The target is UreE, a urease accessory protein from Fredinandcohnia; the sequence here may cover just one domain of it. The binding site combines a helical stretch (Ile10, Glu11, Arg15, Ile18, Glu19), neighbouring strands (His22, Ile23, Lys25, Tyr27, Val73) and the segment from Lys138 to Lys140.

Target sequence: MIIEKVLTNIEEMDRSEIEKRHIEKVYLESSHLVKRIQRVKTDHGKEIGIRLKEARDLEAGDVLYMDDKNMIVIDVLSDDLLVISPQNIKEMGTIAHQLGNRHIPAQFEDENMLVQYDYLIEELLQQLEIPYKREDRKVKQAFRHIGHSHG

Starting binder, a 125-residue nanobody: QVQLVESGGGVVQPGRSLRLSCAASGSLSNILSMGWYRQAPGKQRELVASISVGDGETNYADSVKGRFTISRDNSKNTMYLQMNSLKPEDTAVYYCYANALDRYGSGGKYLDDYWGQGTQVTVSS

Predicted starting complex, target first:
Amino acid sequence: MIIEKVLTNIEEMDRSEIEKRHIEKVYLESSHLVKRIQRVKTDHGKEIGIRLKEARDLEAGDVLYMDDKNMIVIDVLSDDLLVISPQNIKEMGTIAHQLGNRHIPAQFEDENMLVQYDYLIEELLQQLEIPYKREDRKVKQAFRHIGHSHG
Amino acid sequence: QVQLVESGGGVVQPGRSLRLSCAASGSLSNILSMGWYRQAPGKQRELVASISVGDGETNYADSVKGRFTISRDNSKNTMYLQMNSLKPEDTAVYYCYANALDRYGSGGKYLDDYWGQGTQVTVSS
């Protein structure tokens, strides 16, 4: 089976459309979401070729196949994350500047900053006394470096 | 959060029956489906049976159709797998499984999996 486009995302589906189907999953590391061409296996052992014609990343919840009874969905394996909770804008500015200088990719959720775990970043957060937690958590999108072009 | 606890595994002779149970607790309103997976040594985890929470529709792997029956008791939040006419190739660790539609803190939807600890089923003559 070759998949050339993403049909939809579970974000765009009503719960009733999702729950009437069996969900077969393709588990991916978050870093593999950027691969438009890859061979993967589902949790049922089915081999699938992904060869996207459009220039886009895969995302958690992307639907690769759907019929009346079944769907195949991307599910992203958890990342070991630092969930950084700056207490004010000065703290957010400070840590964002420090991590930006180190080319650390980040995502944001409400007032929190998410980065992949690194013991050096944890030490920096402790030195700066910025609140954080270390958690296993699923992300919707890959962590991408901002300055890879031209850098 | 959802917790799943299996019971009922064991060692049996070919042709005999076992009944697996899976008790669910926690935040159950977001569950879309429940089911059973199994993993034999050296093989990938595979679906055995599932049941939709919404309409109760069942799905079975071809290798178990006619021999296994999945069911739910909503009053006890418990799912069962009745395994009849067991064969040596049914030997595996059996996992209770639930699929849920959860939300990120920002409100976006995602699928989440909950797994039990697994229970060993061994079919040997």

Residues are numbered sequentially along each chain, not by an antibody scheme. All structures and outcomes here are computer predictions, not measurements. Each step modifies the running best and is compared with it.

Step 1 is Ile31Arg in the binder's CDR1, where isoleucine hydrogen-bonds through its backbone to the target's Arg15. The replacement is predicted to be harmful. The model cannot place the binder reliably, so there are no new contacts to inspect, though a positive charge near Arg15 may be unwelcome. The starting design remains the running best.

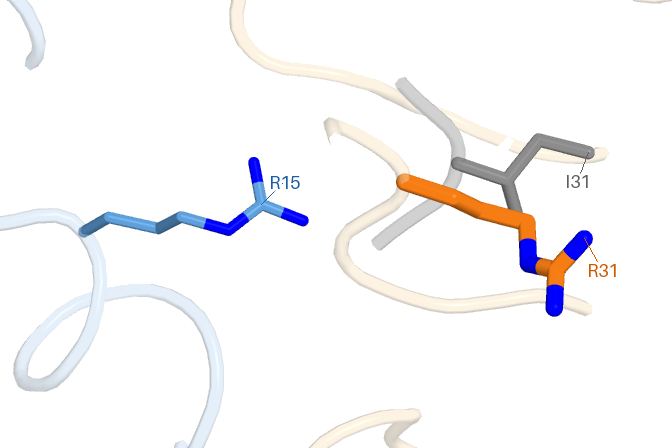
Ile31Arg beside the target's Arg15, with the old side chain in gray, the new one in orange and target residues in blue. Dashes in these pictures mark polar contacts in a single prediction; the text goes by what most predictions agree on, which may be fewer bonds.

Step 2, Tyr110Phe, removes the hydroxyl from a CDR3 residue that only grazes the target's Ile10. Predicted binding is stronger, and this becomes the running best. The phenylalanine lies against the target's Ala60, Lys138, Val139 and Lys140. Its binder neighbours gain hydrogen bonds too: Lys109 to the target's Ile10 and Lys140, and Leu111 to Lys138. Without the polar tip, the ring probably settles more easily among nonpolar groups and draws the loop in.

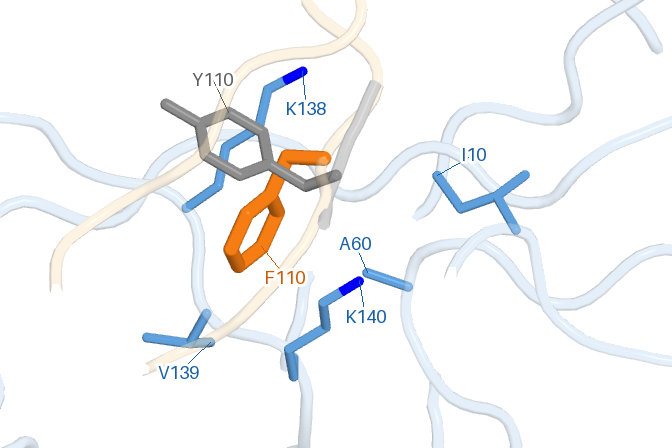
Tyr110Phe with the target's Ile10, Ala60, Lys138, Val139 and Lys140.

Step 3 pairs Asn59Thr in CDR2 with Gly105His in CDR3. The asparagine brushes the target's His22, and the glycine its Glu109 and Asp110. The pair is inferior by the score and is dropped. Both new side chains stay marginal, and although the binder's Leu101 gains contact with Arg15, its Lys109 loses hydrogen bonds to the target's Ile10, Glu11 and Lys140. Giving up a flexible glycine may shift CDR3, but the replacements cannot be judged separately.

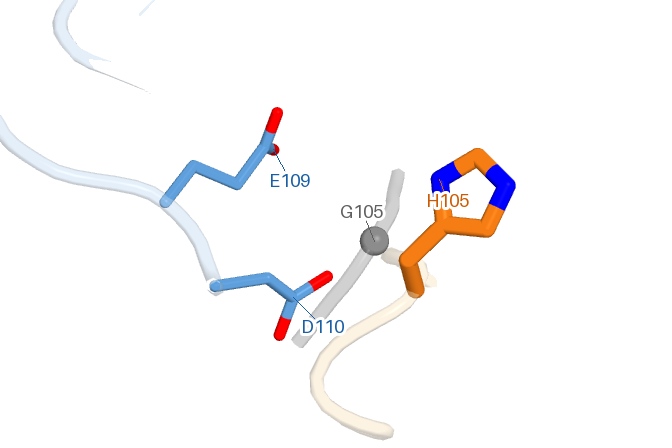
Gly105His near the target's Glu109 and Asp110.

Step 4, Glu57Asp, shortens a CDR2 side chain that forms a salt bridge with the target's Lys69. Predicted affinity decreases, so glutamate stays. The aspartate finds no lasting partner, and some contacts elsewhere go, including that of the binder's Phe110 with Ala60. With CDR2 as it stands, the shorter acid seems unable to reach the lysine.

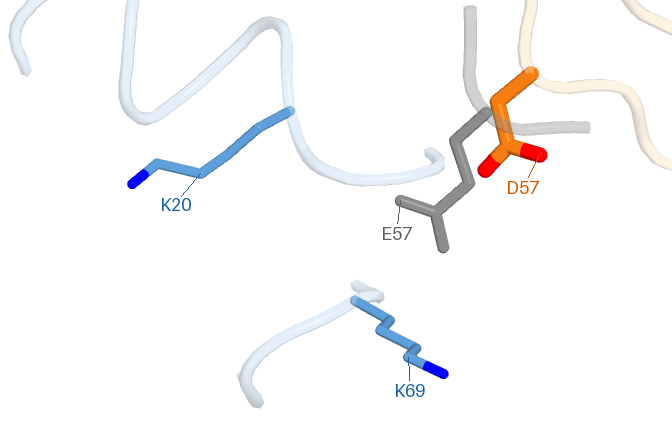
Glu57Asp with the target's Lys20 and Lys69.

In step 5 the replacement is Leu32Tyr, at a CDR1 position resting on the target's helical Ile18 and Glu19. It is predicted to be severely damaging and is discarded. No dependable binding arrangement emerges. Leucine may fill a snug space against the helix that a long, rigid phenol cannot enter.

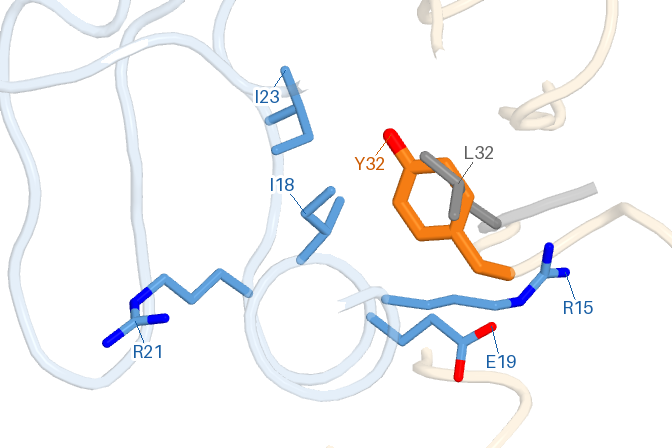
Leu32Tyr beside the target's Arg15, Ile18, Glu19 and Ile23.

Step 6 combines Ser50Asn in CDR2 with Tyr104Lys, Gly107Thr and Phe110Pro in CDR3. Ser50 and Tyr104 lightly touch the target's His22 and Glu109 respectively, Gly107 has no stable contact, and Phe110 lies against Ala60 and Lys138 through Lys140. Predicted binding is far weaker, and none is kept. The complex is too uncertain to read. Proline is a reasonable suspect, since it both removes the ring and constrains the backbone, but the others could contribute.

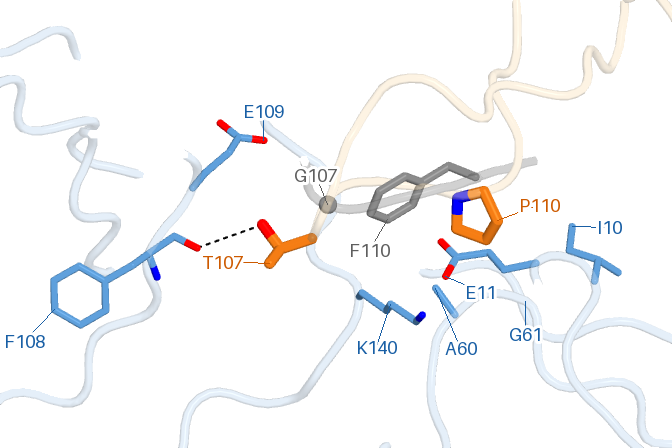
Phe110Pro and Gly107Thr near the target's Ile10, Glu11, Ala60 and Lys140.

Step 7 returns to the CDR1 leucine that sits on the target's Ile18 and Glu19, this time with Leu32Arg. This design is greatly inferior by the score, so leucine stays. Again the model gives no trustworthy placement, even though Glu19 is a potential partner for arginine. Taken with the tyrosine result, this suggests a spot for a nonpolar side chain of moderate size.

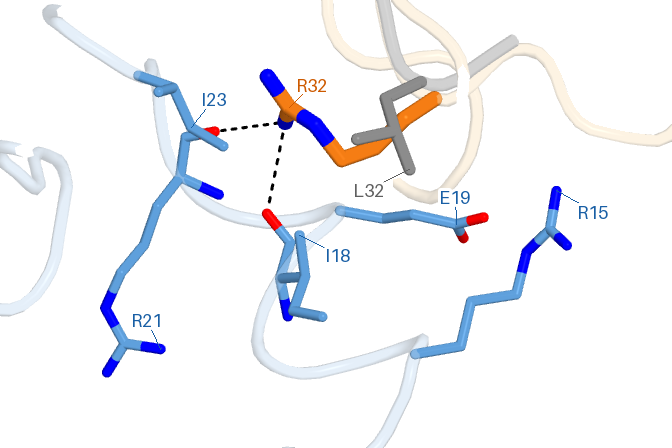
Leu32Arg beside the target's Arg15, Ile18, Glu19 and Arg21.

Step 8 tests Tyr104Gln alone, where the CDR3 tyrosine just skims the target's Glu109. The replacement is predicted to be harmless, with no clear benefit, and is not carried forward. Glutamine leans on the target's Arg137 and Lys138 and hydrogen-bonds to the latter's backbone. Such polar contacts may be worth little more than the bonds to water they displace.

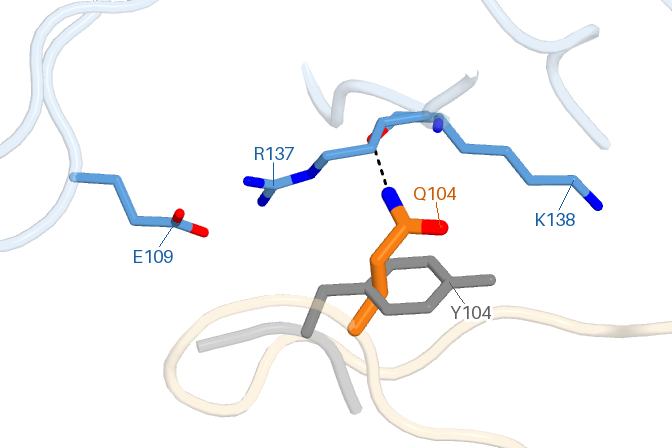
Tyr104Gln with the target's Glu109, Arg137 and Lys138.

Step 9 is Lys109Leu in CDR3. The lysine lies along the target's Ile10 and Glu11, hydrogen-bonds to the backbone of Ile10 and Met13, and uses its own backbone to bond to Glu11 and Lys140. Predicted affinity increases sharply, making this the running best. Leucine gives up the side-chain hydrogen bonds but keeps the packing and its own backbone bonds. The likely advantage is that it covers the same surface without the cost of partly stripping water from a charged group.

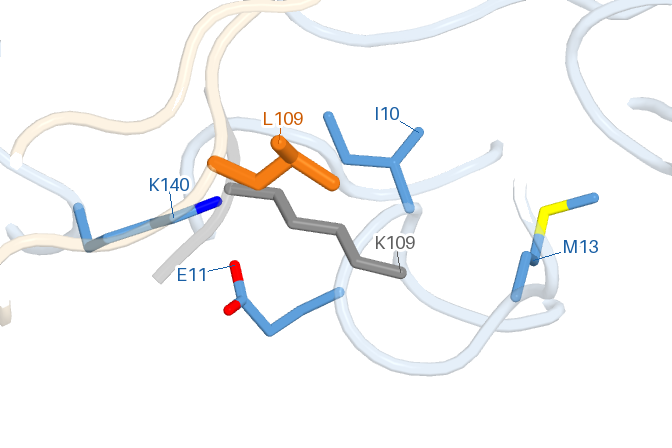
Lys109Leu with the target's Ile10, Glu11, Met13 and Lys140.

Step 10 brings together Ser52Val in CDR2 and Asn99Leu in CDR3. The serine has no persistent contact at this point, while the asparagine hydrogen-bonds to the target's Lys25. The combination is predicted to be advantageous, and both are carried forward. Valine now meets the target's His22, leucine rests on Ile23 and Lys25, and the binder's Leu111 gains a backbone hydrogen bond to Lys25. Nonpolar cover seems to suit this strand, including the hydrocarbon part of its lysine, though neither replacement can take the credit alone.

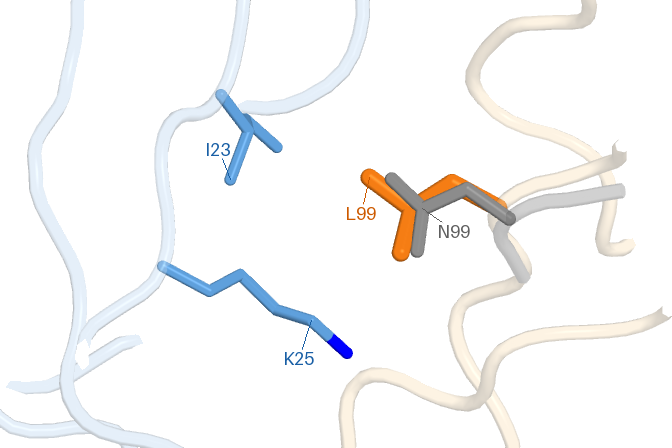
Asn99Leu with the target's Ile23 and Lys25.

Step 11, Ser33Ile, enlarges a CDR1 residue that has no regular contact with the target. Predicted binding is weaker, so serine is retained. The isoleucine does reach the target's Ile23, and the contacts do not explain the loss. A branched side chain might crowd the binder's own loops.

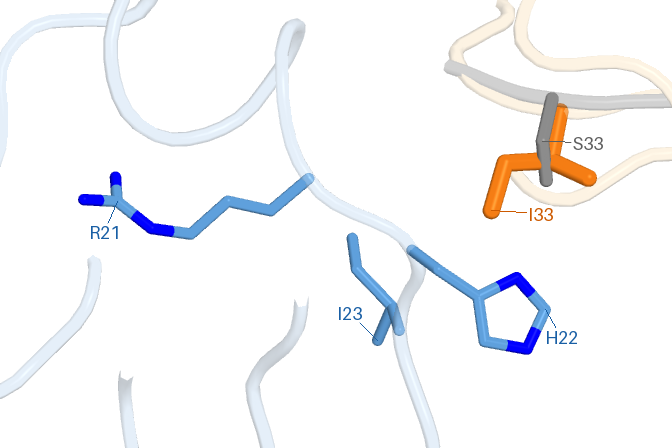
Ser33Ile near the target's Arg21, His22 and Ile23.

Step 12 is Leu111Tyr. This CDR3 leucine sits on the target's Ile23, Lys25 and Val73, with backbone hydrogen bonds to Lys25 and Lys138. The result is inferior by the score and is set aside. Tyrosine reaches further, adding Ile10 and Asp75, but the backbone bond to Lys25 goes. Some contacts appear elsewhere, while the binder loses its Ser29 bond to Arg15, its Phe110 contact with Ala60 and its Asp112 salt bridge to Lys138. The larger ring probably nudges the binder out of its previous fit.

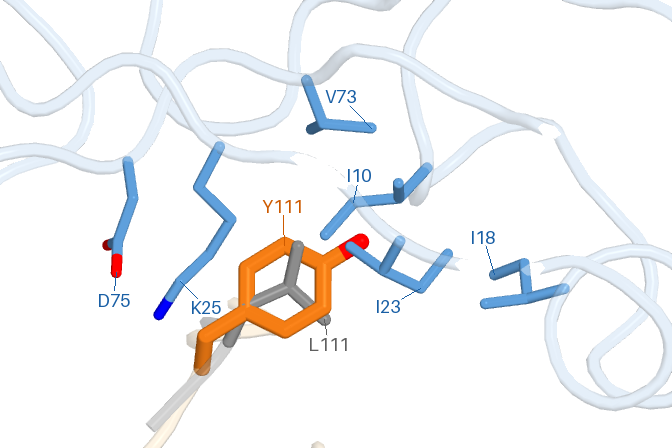
Leu111Tyr with the target's Ile10, Ile23, Lys25, Val73 and Asp75.

Step 13 makes Gly54Arg and Glu57Asp in CDR2, plus Gly105Arg and Asp112Glu in CDR3. Gly54 grazes the target's Glu19, Gly105 has no steady partner, and Glu57 and Asp112 form salt bridges with Lys69 and Lys138 respectively. The set is predicted to be helpful and becomes the running best.

Arg54 stretches across the target's Glu19 and Lys20 and hydrogen-bonds to the backbone of Ser16. Glu112 keeps the bridge to Lys138 and also lies against it, while Arg105 stays unengaged. Asp57 now reaches Lys69, unlike in step 4, perhaps because the accompanying replacements reposition CDR2. The added contacts at 54 and 112 plausibly account for the gain, but neither is tested alone.

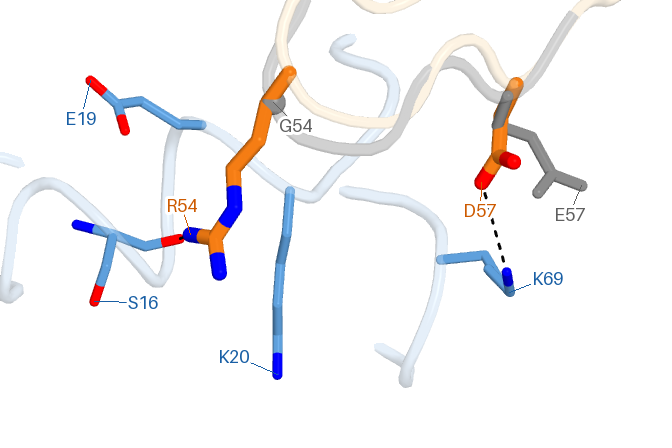
Gly54Arg and Glu57Asp with the target's Ser16, Glu19, Lys20 and Lys69.

Step 14, Gly108Ser, adds a small side chain where CDR3 passes lightly over the target's Glu11 and Lys140. Predicted affinity is essentially unchanged, and the running best keeps glycine. Serine makes contact with Lys140, so there appears to be room here but little to gain from filling it.

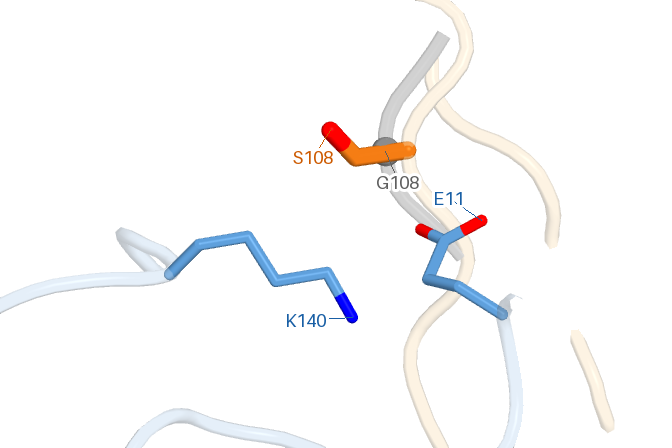
Gly108Ser with the target's Glu11 and Lys140.

Step 15 combines Leu32Arg in CDR1 with Leu99Phe, Leu111Val and Glu112Asp in CDR3. The leucines between them cover the target's Ile18, Glu19, Ile23, Lys25 and Val73, and the glutamate pairs with Lys138. Together the replacements are predicted to be very harmful, and all are dropped. The model finds no convincing complex. Leu32Arg has a similar effect by itself in step 7 and could be enough here, so little can be concluded about the others.

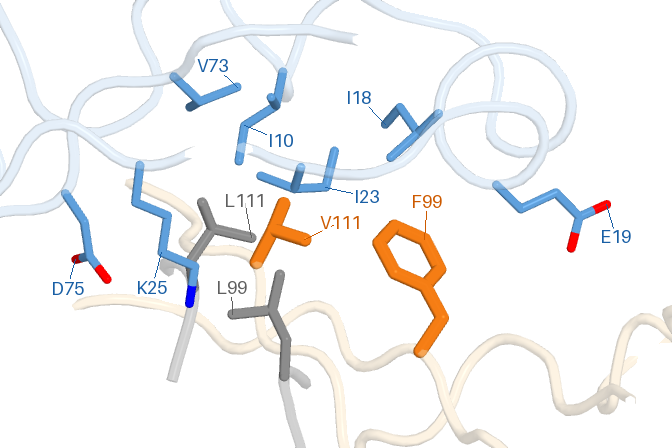
Leu111Val and Leu99Phe near the target's Ile23, Lys25 and Val73.

Step 16 alters CDR3 with Leu101Phe, Leu109Arg, Phe110Ser and Asp113Asn. Leu101 contacts the target's Arg15 and Ile18, Leu109 its Ile10 and Glu11, and Phe110 the patch around Ala60 and Val139. Asp113 forms a salt bridge with Lys25 and a hydrogen bond with Tyr27, while sitting near the like-charged Asp75. The group is predicted to be tolerated, with no net gain, and is not adopted.

Ser110 and Asn113 make only faint contact. Meanwhile Phe101 extends to the target's Glu19, Arg109 lies on Ile10 and Ile18 and bonds to the backbone of Ile10 and Met13, and the binder's Tyr104 takes up contact with Ala60 and Lys140. Gains and losses seem to cancel, which suggests that Leu109 and Phe110 can be replaced when the rest of the loop compensates.

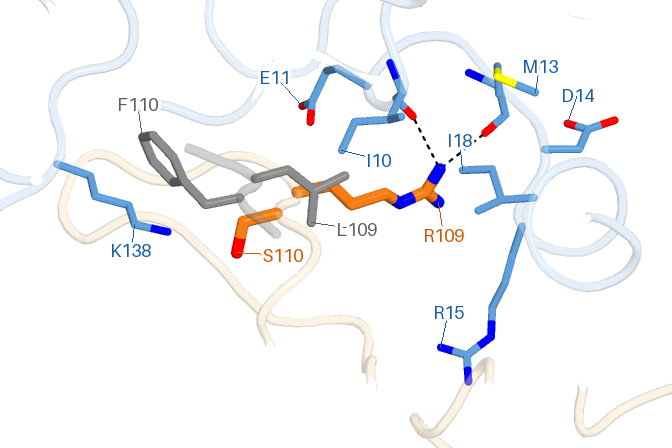
Leu109Arg and Phe110Ser with the target's Ile10, Glu11, Met13, Ile18 and Lys138.

Step 17 is Ser106Gly with Gly108Ser, both in CDR3. Ser106 hydrogen-bonds to the target's Glu109, and Gly108 is in slight contact with Glu11 and Lys140. Predicted binding is about the same, so the running best stands. Position 106 loses its bond, Ser108 again meets Lys140, and the binder's Ser29 loses its backbone bond to Arg15. Since Gly108Ser alone is neutral, the bond to Glu109 probably contributes little.

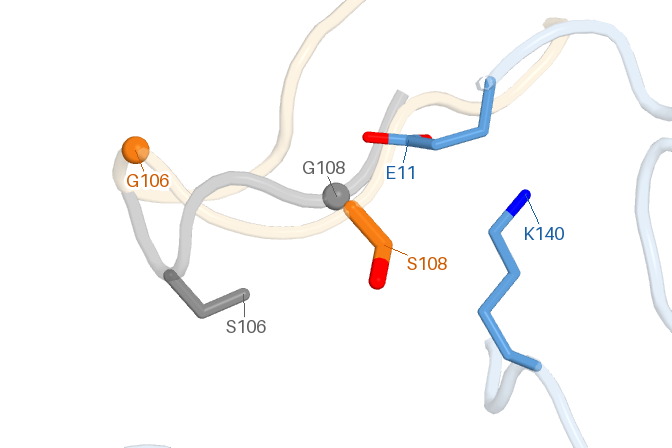
Ser106Gly and Gly108Ser near the target's Glu11 and Lys140, with the old binder superimposed on the new pose.

The best design overall is the one from step 13, carrying Ser52Val, Gly54Arg, Glu57Asp, Asn99Leu, Gly105Arg, Lys109Leu, Tyr110Phe and Asp112Glu. Its predicted binding is far stronger than the starting design's, and its interface is modelled with confidence.

Final sequence: QVQLVESGGGVVQPGRSLRLSCAASGSLSNILSMGWYRQAPGKQRELVASIVVRDGDTNYADSVKGRFTISRDNSKNTMYLQMNSLKPEDTAVYYCYALALDRYRSGGLFLEDYWGQGTQVTVSS

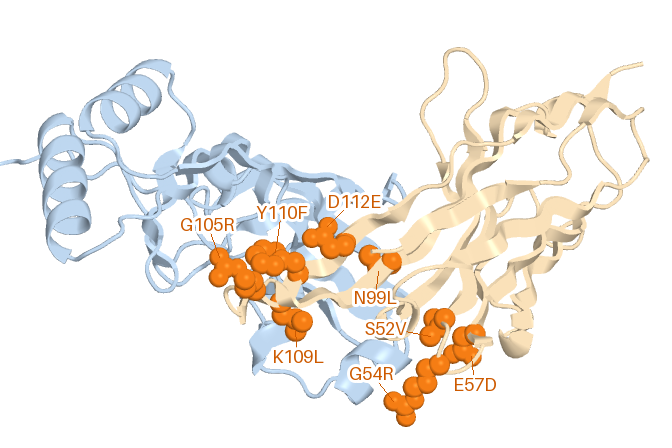
The whole final complex, with the target in pale blue, the binder in pale orange and side chains that differ from the start as orange spheres.

Against this target, the predictions favor a nonpolar core of well-sized side chains, supplied mostly by CDR3. The clearest single gains come from binder Leu109 on the target's Ile10 and Glu11, and binder Phe110 against Ala60 and Lys138 through Lys140. Binder Leu32 suits Ile18 and Glu19, and Leu111 suits Ile23, Lys25 and Val73. Val52 and Leu99, favored as a pair, extend the cover along the target's strand from His22 to Lys25.

Around that core, the favored design keeps the backbone hydrogen bonds from binder positions 109 and 111, and places acids at 57, 112 and 113 opposite the target's Lys69, Lys138 and Lys25. Its Arg54 runs along the end of the helix, while positions 104, 106 and 108 look fairly permissive.

The predictions argue against tyrosine or arginine at binder position 32, arginine at 31, isoleucine at 33, tyrosine at 111, and shortening the acid at 57 on its own. Extra contacts are not reliably rewarded: the model prefers side chains that fit while leaving the surrounding interactions in place.